User: The target is the MOSC domain of molybdenum cofactor sulfurase from Aspergillus clavatus.

Target sequence: SFPQDSSPSSAPERNPILLSNESPILLISRSSVNYLNENIKANQKKKKRAEGSSSSRAVAADVFRANIVVAESFTQLPRVESPYVEDHWESLKIGPEHLQLDVLGACQRCSMVCIDQFTGVRRDEPFSTLAKTRKINGKIVFGRHASLASSEVTRDEHDTTERWTLMVGDTVTPS

Starting minibinder: QTYKAYFLSKKARKKMEKELEEEDDDDDDDMTAEERQRYFYEIIDRLLEKWAGQAKPLTIQRKRN

Computed backbone of the complex, before any changes:
């Protein structure tokens, strides 16, 4: 069953997560994160066997660098995982007011994100695995860029809407 | 298929990353691929629920200028 909702007493400490309608929104799906991490773990197992000692860790931190994580409804049957299903999404409607986001395209990933900026230490993952499994048309991709639909932004002169707010747990309907 | 939205602050993502690293288990070498997948999914789901409990809304603001 769904866990009892202990309503968070959590008004945001200071602010919501604030984005400009001009800036792309990065979204990923939970099933894609899960599948990527499975592949990373499998790759680390091969390295561990080849090196003869355990020195690797499964790390998926970079894949959580998204504004929105979209996950299958958690309260139903066991998770039917559809990795990379977001590759086909063209729009999303979110929440009770059906706020529309338009999908702009795939998010290209660069190996430079794997370098610790303070130490210079380069991590192999997640880029090594993405390069093997997510190279599409010469680009390494994970996640999608989206933006608030222009129909939500362009209203008559009397429209005073300055902010659009989404809540954790809002229903997402892709199309 | 119906989906839910989750939003994580940078602070929450860093905490999830640390906890995910702590859940890494070298003893899973004996797991089948299916068992390993289920184990990892359960960890991710648990962490998402835990950190989503900090319930920060996501607000998109109209561009100025």
């Amino acid at each position: 069953s769904f866990p009892q909702d202990s309503s968070p007493s959590s008004a945001p400490e200071r602010n919501p997560i604030l984005l400009s309608n001009e800036s792309p929104i990065l979204l990923i799906s939970r099933s894609s994160v899960n599948y990527l991490n499975e592949n990373i773990k499998a790759n680390q197992k091969k390295k561990k066997r080849a090196e003869g000692s355990s020195s690797s860790r499964a790390v998926a931190a970079d894949v959580f660098r998204a504004n929105i994580v979209v996950a299958e409804s958690f309260t139903q049957l066991p998770r039917v995982e559809s990795p990379y299903v977001e590759d086909h999404w063209e729009s999303l409607k979110i929440g009770p007011e059906h706020l529309q986001l338009d999908v702009l395209g795939a998010c290209q990933r660069c190996s430079m994100v794997c370098i610790d900026q303070f130490t210079g230490v380069r991590r192999d993952e997640p880029f090594s695995t993405l390069a093997k499994t997510r190279k599409i048309n010469g680009k390494i991709v994970f996640g999608r860029h989206a933006s608030l639909a222009s129909s939500e932004v362009t209203r008559d002169e009397h429209d005073t809407t300055e902010r659009w707010t989404l809540m954790v747990g809002d229903t997402v309907t892709p199309s | 298929q119906t989906y839910k939205a989750y939003f994580l602050s940078k602070k929450a993502r860093k905490k999830m990353e640390k906890e995910l690293e702590e859940e890494d288990d070298d003893d899973d070498d004996d797991m089948t691929a299916e068992e390993r997948q289920r184990y990892f999914y359960e960890i991710i789901d648990r962490l998402l629920e835990k950190w989503a409990g900090q319930a920060k809304p996501l607000t998109i603001q109209r561009k100025r200028n």

Where does the binder sit?

Expert: Its two strands pair with exposed target backbone, while its two helices lie against neighbouring helices and loops. All structures and binding effects here are computed predictions, not measurements.

User: In the binder's first helix, Lys14 has no steady partner; in its second strand, Leu58 touches target Leu19 and Asn67. What would you expect from lysine 14 to arginine with leucine 58 to methionine?

Expert: Weaker predicted binding. Arg14 forms a salt bridge with target Asp116 and touches Phe118, while Met58 adds packing against target Ile17, Ile68 and Leu166. These gains don't explain the decline, and neither substitution is isolated.

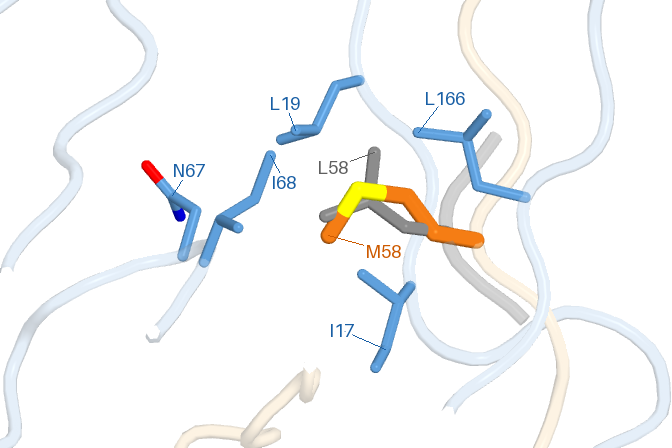
Leucine 58 to methionine, with the old side chain gray, the new one orange, and target residues including Leu19, Asn67 and Leu166 blue. Only one of the repeated predictions is pictured each time, with dashes for its possible hydrogen bonds; the text goes by what most predictions agree on, which may be fewer bonds.

User: Binder loop residue Ala55 grazes target Val168, strand residue Thr59 hydrogen-bonds to target Thr165, and tail residue Arg62 pairs with target Asp159. If the incumbent, the best design so far, acquires alanine 55 to serine, threonine 59 to tyrosine and arginine 62 to leucine, which way does binding move?

Expert: Downward, the predictions say. Ser55 makes little contact, and Tyr59 trades its side-chain hydrogen bond for packing. Leu62 loses the salt bridge and hydrogen bonds to the backbone of target Val153 and Thr161. Losing these polar links may be the cost.

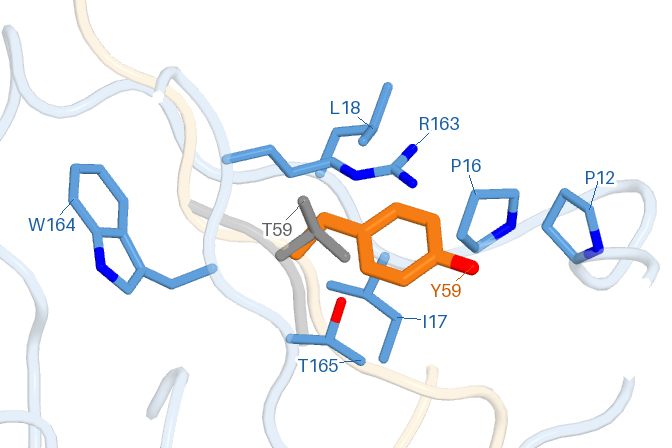
Threonine 59 to tyrosine, beside target Pro12, Pro16, Leu18, Arg163 and Thr165.

User: Binder Ser9, in a loop, brushes target Ile17. How does serine 9 to leucine alter the interaction?

Expert: It is predicted to stay about the same. Leu9 rests against target Asn15 and Ile17, perhaps too superficially to matter.

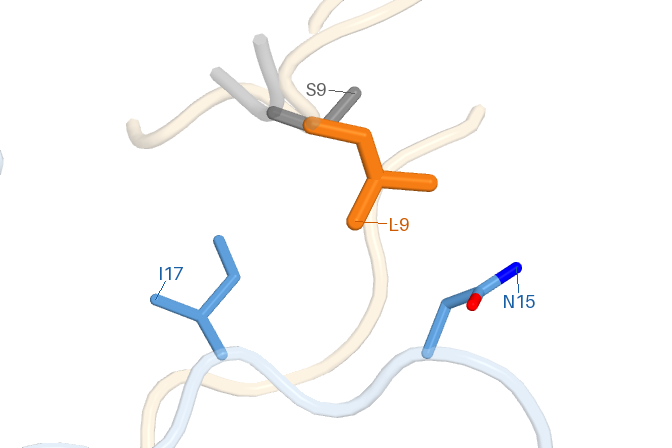
Serine 9 to leucine, beside target Asn15 and Ile17.

User: In the binder's acidic loop, Asp24 pairs with target Lys41 and Asp26 hydrogen-bonds to target Ser54. Its second-helix Tyr41 touches target Asn34 and Glu81. How does binding shift with aspartate 24 to alanine, aspartate 26 to alanine and tyrosine 41 to glutamine?

Expert: Predicted binding hardly shifts. Both aspartate links disappear, while Gln41 keeps its neighbours and hydrogen-bonds to target Glu81. The loop links may be worth little, or the changes may offset each other.

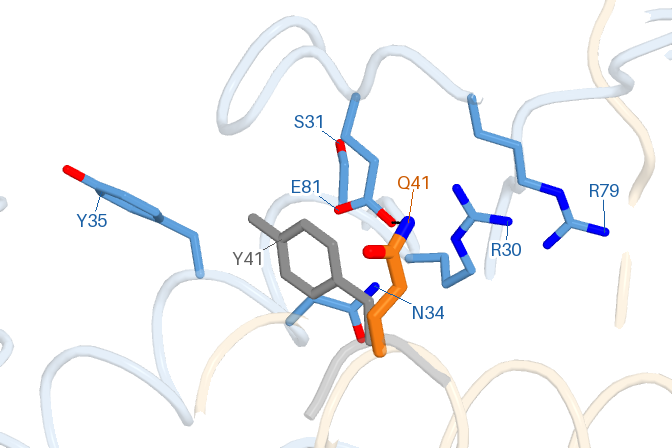
Tyrosine 41 to glutamine, near target Arg30, Asn34, Arg79 and Glu81.

User: Those aspartates remain, then, and binder Leu48 in the second helix touches target Arg30. What should aspartate 24 to histidine, aspartate 26 to glutamine and leucine 48 to phenylalanine do?

Expert: Little to predicted binding. His24 hydrogen-bonds to target Lys41 and Ser56, Gln26 finds no lasting partner, and Phe48 lies against target Phe64 and Val69. Again, the two aspartates seem replaceable.

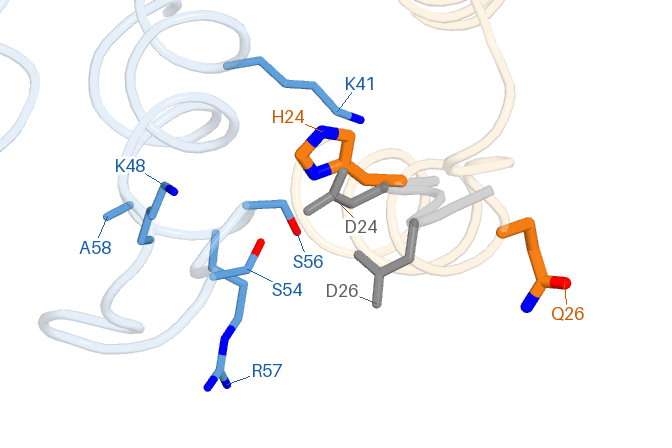
Aspartate 24 to histidine and aspartate 26 to glutamine, near target Lys41, Ser54, Ser56 and Arg57.

User: Besides its bond to target Thr165, binder Thr59 touches target Pro16, Leu18 and Arg163. With threonine 59 to tyrosine alone, where does binding go?

Expert: It stays roughly flat in the prediction. Tyr59 keeps that packing and the backbone bonds to target Ile17 and Leu19, which probably matter more than the side-chain bond. The earlier variant's decline therefore seems to involve Leu62, Ser55 or the combination.

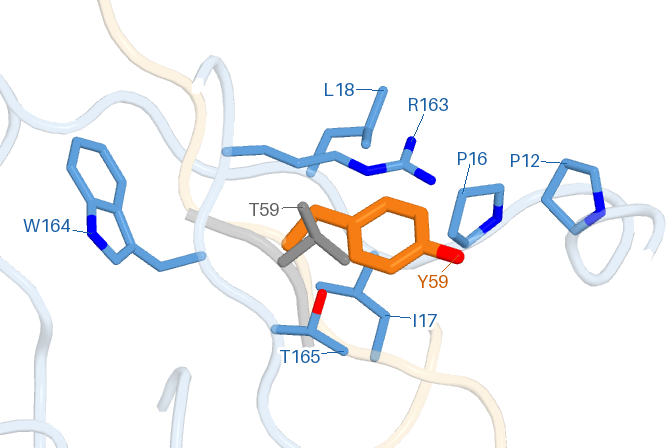
Threonine 59 to tyrosine, beside target Pro16, Leu18, Arg163 and Thr165.

User: Binder Ala55 only skims target Val168. How does alanine 55 to valine alter the interaction?

Expert: The predicted interaction is diminished. Val55 makes fuller contact with target Val168, which doesn't explain the loss. A branched side chain might strain this loop.

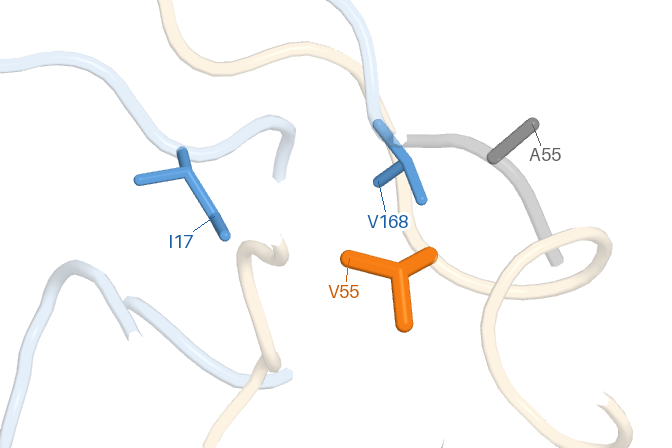
Alanine 55 to valine near target Ile17 and Val168, with the old binder overlaid on the new pose.

User: Binder Ser9 and Ala55 lie just within reach of target Ile17 and Val168, respectively. Does binding shift with serine 9 to valine and alanine 55 to serine?

Expert: No appreciable shift is predicted, so the starting design remains the incumbent. Val9 meets target Ile17 and Ser55 hydrogen-bonds to target Arg14, apparently without net benefit.

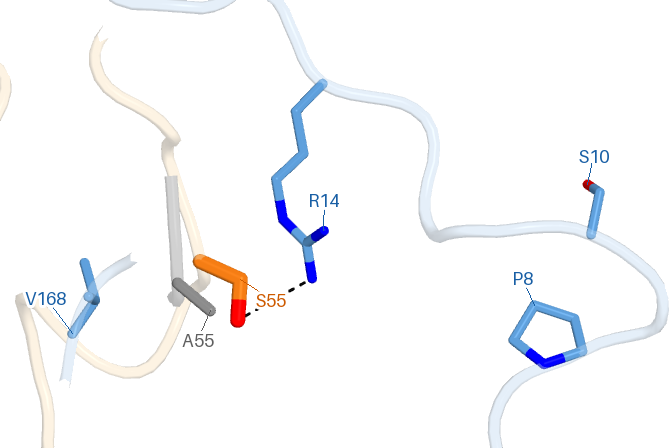
Alanine 55 to serine, near target Arg14 and Val168.

User: The binder's first-strand Lys4 touches target Gly169, its Ala55 grazes target Val168, and its second-strand Pro57 touches target Pro16 and Met167. What do you expect from lysine 4 to arginine, alanine 55 to serine and proline 57 to arginine?

Expert: Stronger predicted binding, and all three carry forward. Arg4 and Ser55 hydrogen-bond to the backbone of target Gly169 and Asn15, respectively. Arg57 gives up a backbone bond to target Ile17 but forms a salt bridge with Glu13. New backbone bonds also reach target Asn67 and Val168. This wider polar network may explain the gain, though no single substitution can claim it.

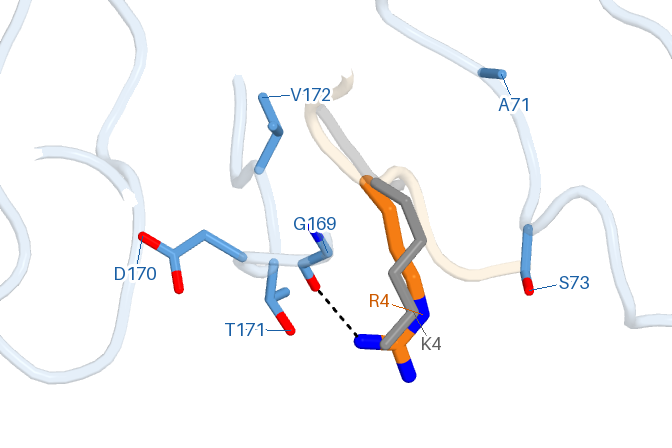
Lysine 4 to arginine, near target Ala71, Ser73, Gly169 and Thr171.

User: The binder's first-strand Phe7 nestles among target Ile68, Leu166, Met167 and Val168; its second-helix Ala52 has no steady partner. If the new incumbent acquires phenylalanine 7 to serine and alanine 52 to isoleucine, which way does binding move?

Expert: Sharply downward in the prediction, with no reliable placement of the binder. Stripping the ring from a hydrophobic patch is a plausible cause, although crowding by Ile52 could contribute.

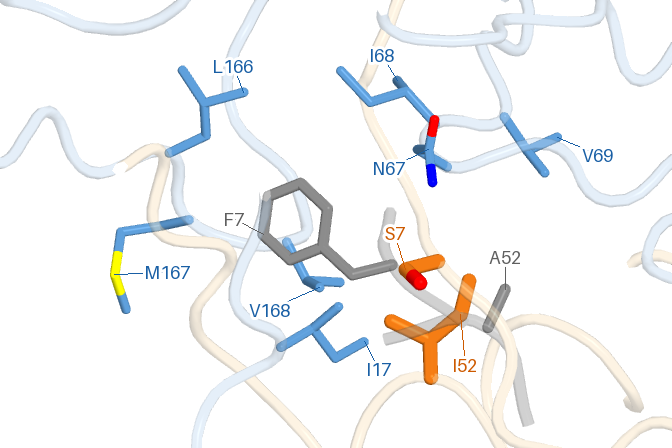
Phenylalanine 7 to serine and alanine 52 to isoleucine, with target Ile68, Leu166, Met167 and Val168.

User: Binder Leu58 now touches target Ile17, Leu19 and Ile68. How does leucine 58 to alanine alter the interaction?

Expert: It is predicted to weaken. Ala58 keeps the backbone bond to target Leu166 and still touches Ile17 and Leu19, but no longer reaches Ile68. A methyl group probably underfills this hydrophobic space.

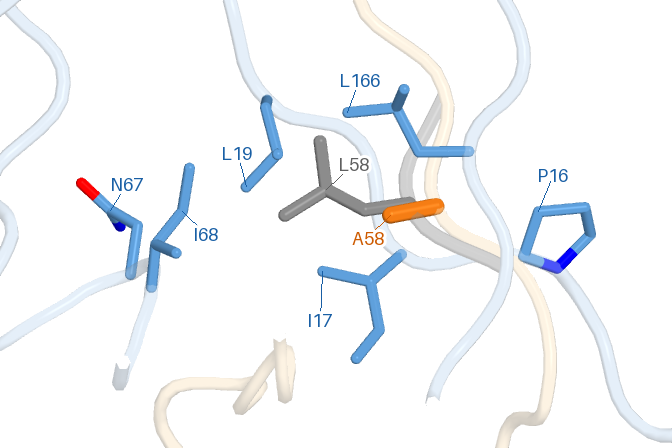
Leucine 58 to alanine, among target Ile17, Leu19, Ile68 and Leu166.

User: Along the strand from Leu58 and that space, binder Ile60 touches target Asn21, Leu148 and Trp164. Binder Glu49, in the second helix, has no stable contact. How does binding shift with glutamate 49 to tryptophan, leucine 58 to glycine and isoleucine 60 to phenylalanine?

Expert: Predicted binding falls steeply, and the complex is too uncertain to assign contacts. Glycine likely empties the space and loosens the strand, consistent with the alanine variant, but either new aromatic residue might also interfere.

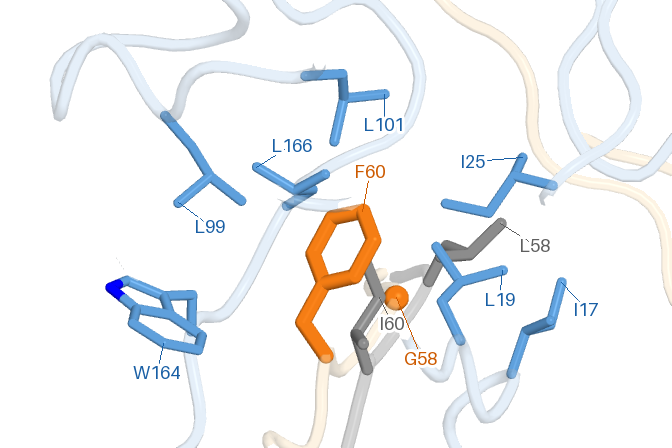
Isoleucine 60 to phenylalanine and leucine 58 to glycine, with target Ile17, Leu19, Ile25, Trp164 and Leu166.

User: The binder's second-helix Asp45 forms salt bridges with target Arg30 and Arg79. What should aspartate 45 to tyrosine do?

Expert: Essentially nothing to predicted binding. Tyr45 loses both bridges and only brushes target Arg30. Competition from water may make those bridges worth little.

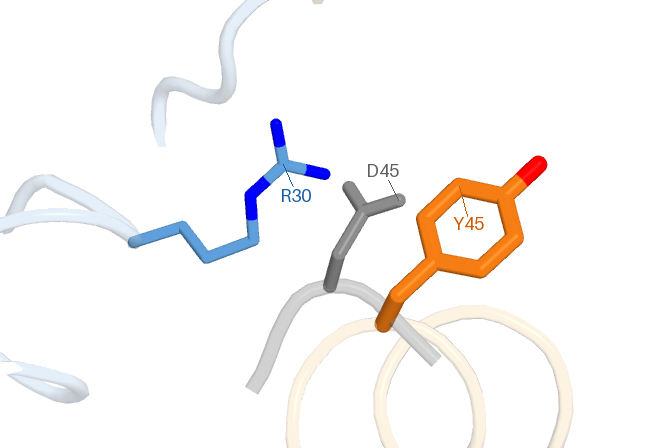
Aspartate 45 to tyrosine near target Arg30, with the old binder overlaid on the new pose.

User: The binder's first-helix Met16 rests on target Phe64. Which direction does methionine 16 to arginine take binding?

Expert: Downward, as modelled. Arg16 leaves target Phe64 and scarcely reaches Val59 and Ala61. A charged group probably suits this nonpolar spot poorly.

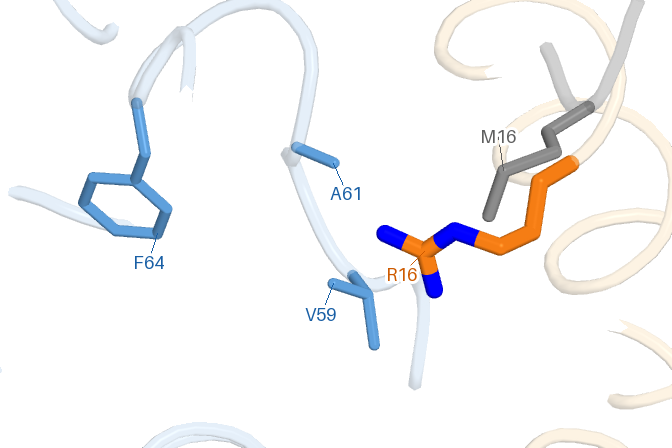
Methionine 16 to arginine, near target Val59, Ala61 and Phe64.

User: Binder Ser9 now touches target Ile17. On the binder's helices, Arg13 touches target Phe64 and Arg65, and Arg38 grazes target Lys41. How do serine 9 to tryptophan, arginine 13 to tyrosine and arginine 38 to histidine alter the interaction?

Expert: They leave it about the same in the prediction. Trp9 meets target Asn15, His38 contacts target Lys41 and Gln44, and Tyr13 preserves arginine's packing partners. The variant seems to exchange comparable contacts.

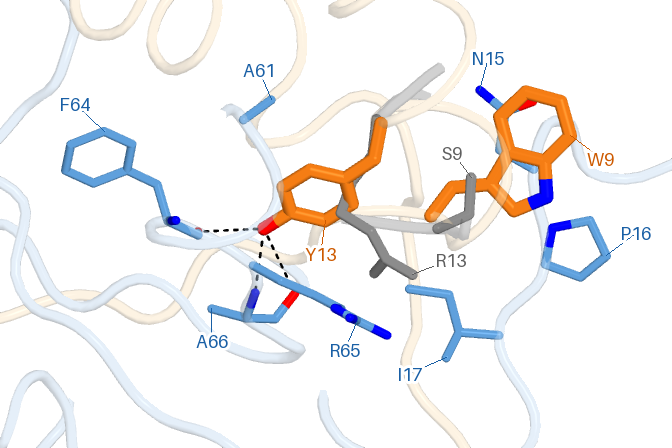
Arginine 13 to tyrosine and serine 9 to tryptophan, near target Asn15, Ile17, Phe64 and Arg65.

User: In the binder's first helix, Lys14 still lacks a steady partner and Glu17 touches target Ala61. How does binding shift with lysine 14 to arginine and glutamate 17 to glutamine?

Expert: Predicted binding rises greatly, making this variant the incumbent. Arg14 forms salt bridges with target Asp62 and Asp116 and lies against Phe118. Gln17 hydrogen-bonds to the backbone of target Ala58 and Ala60, and binder Arg13 also pairs with target Asp62.

Removing a negative charge plausibly lets the helix settle against this acidic patch, and glutamine can donate hydrogen bonds that glutamate cannot. Arg14 also appears in the unfavorable variant with Met58, so the credit stays with the pair.

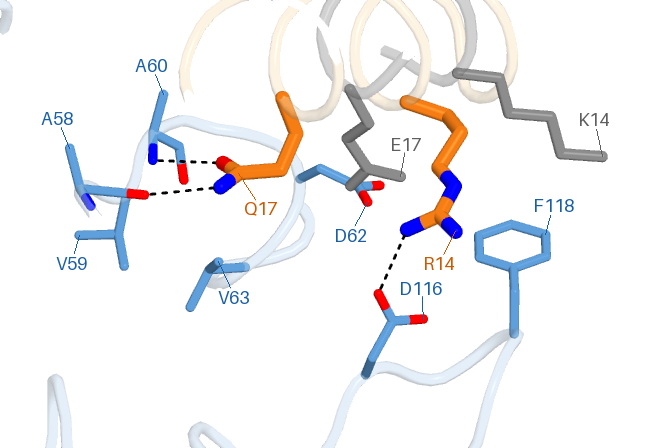
Glutamate 17 to glutamine and lysine 14 to arginine, near target Ala58, Ala60, Asp62, Asp116 and Phe118.

User: Binder Lys56, just before the second strand, hydrogen-bonds through its backbone to target Glu13 and Val168. What do you expect from lysine 56 to proline?

Expert: Slightly stronger predicted binding, so it is kept. Pro56 retains the bond to target Val168 and now rests against Glu13. Its ring may stiffen the loop in a suitable shape.

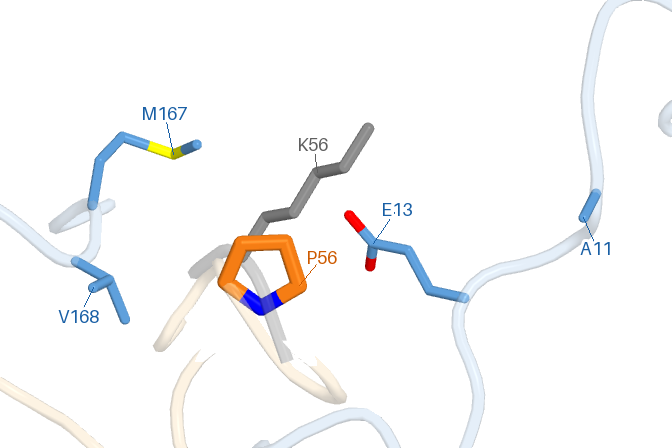
Lysine 56 to proline, near target Glu13, Met167 and Val168.

User: Which design is best overall?

Expert: The one combining lysine 4 to arginine, lysine 14 to arginine, glutamate 17 to glutamine, alanine 55 to serine, lysine 56 to proline and proline 57 to arginine. It is predicted to bind far better than the start.

Final sequence: QTYRAYFLSKKARRKMQKELEEEDDDDDDDMTAEERQRYFYEIIDRLLEKWAGQSPRLTIQRKRN

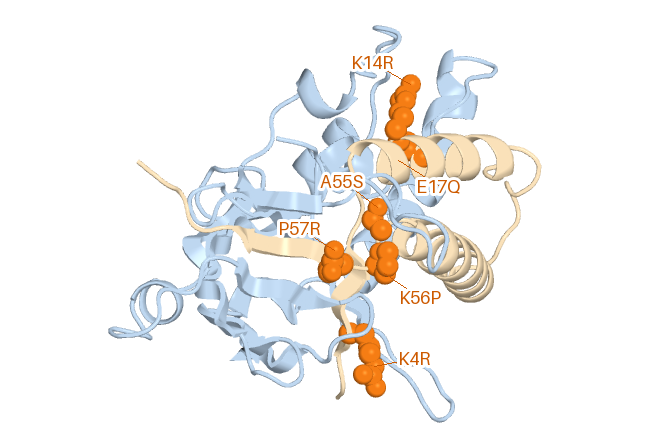
The final complex, with the target pale blue, the binder pale orange and side chains that differ from the start as orange spheres.

User: What does this target want from a binder?

Expert: The predictions favor two strands paired with the target's backbone and supported by hydrophobic side chains. Binder Leu58, against target Ile17 and Leu19, has the most direct evidence. Binder Phe7 and Ile60 look important but change only alongside other residues, while binder Tyr3 packs extensively and is untested. In the first helix, nonpolar Met16 fares better than arginine.

Around that core, they favor binder Arg14 with neutral Gln17 near target Asp62 and Asp116. They also favor binder Arg4, Ser55 and Arg57 as a group, offering hydrogen bonds to target backbone and a positive charge to target Glu13, with a small benefit from binder Pro56.

They disfavor shrinking binder Leu58, placing valine at 55 or arginine at 16, and, less certainly, giving up Phe7 or Arg62. Binder positions 9, 24, 26, 45 and 59 can accept substitutions without evident gain, so an extra contact alone is no sign of better predicted binding.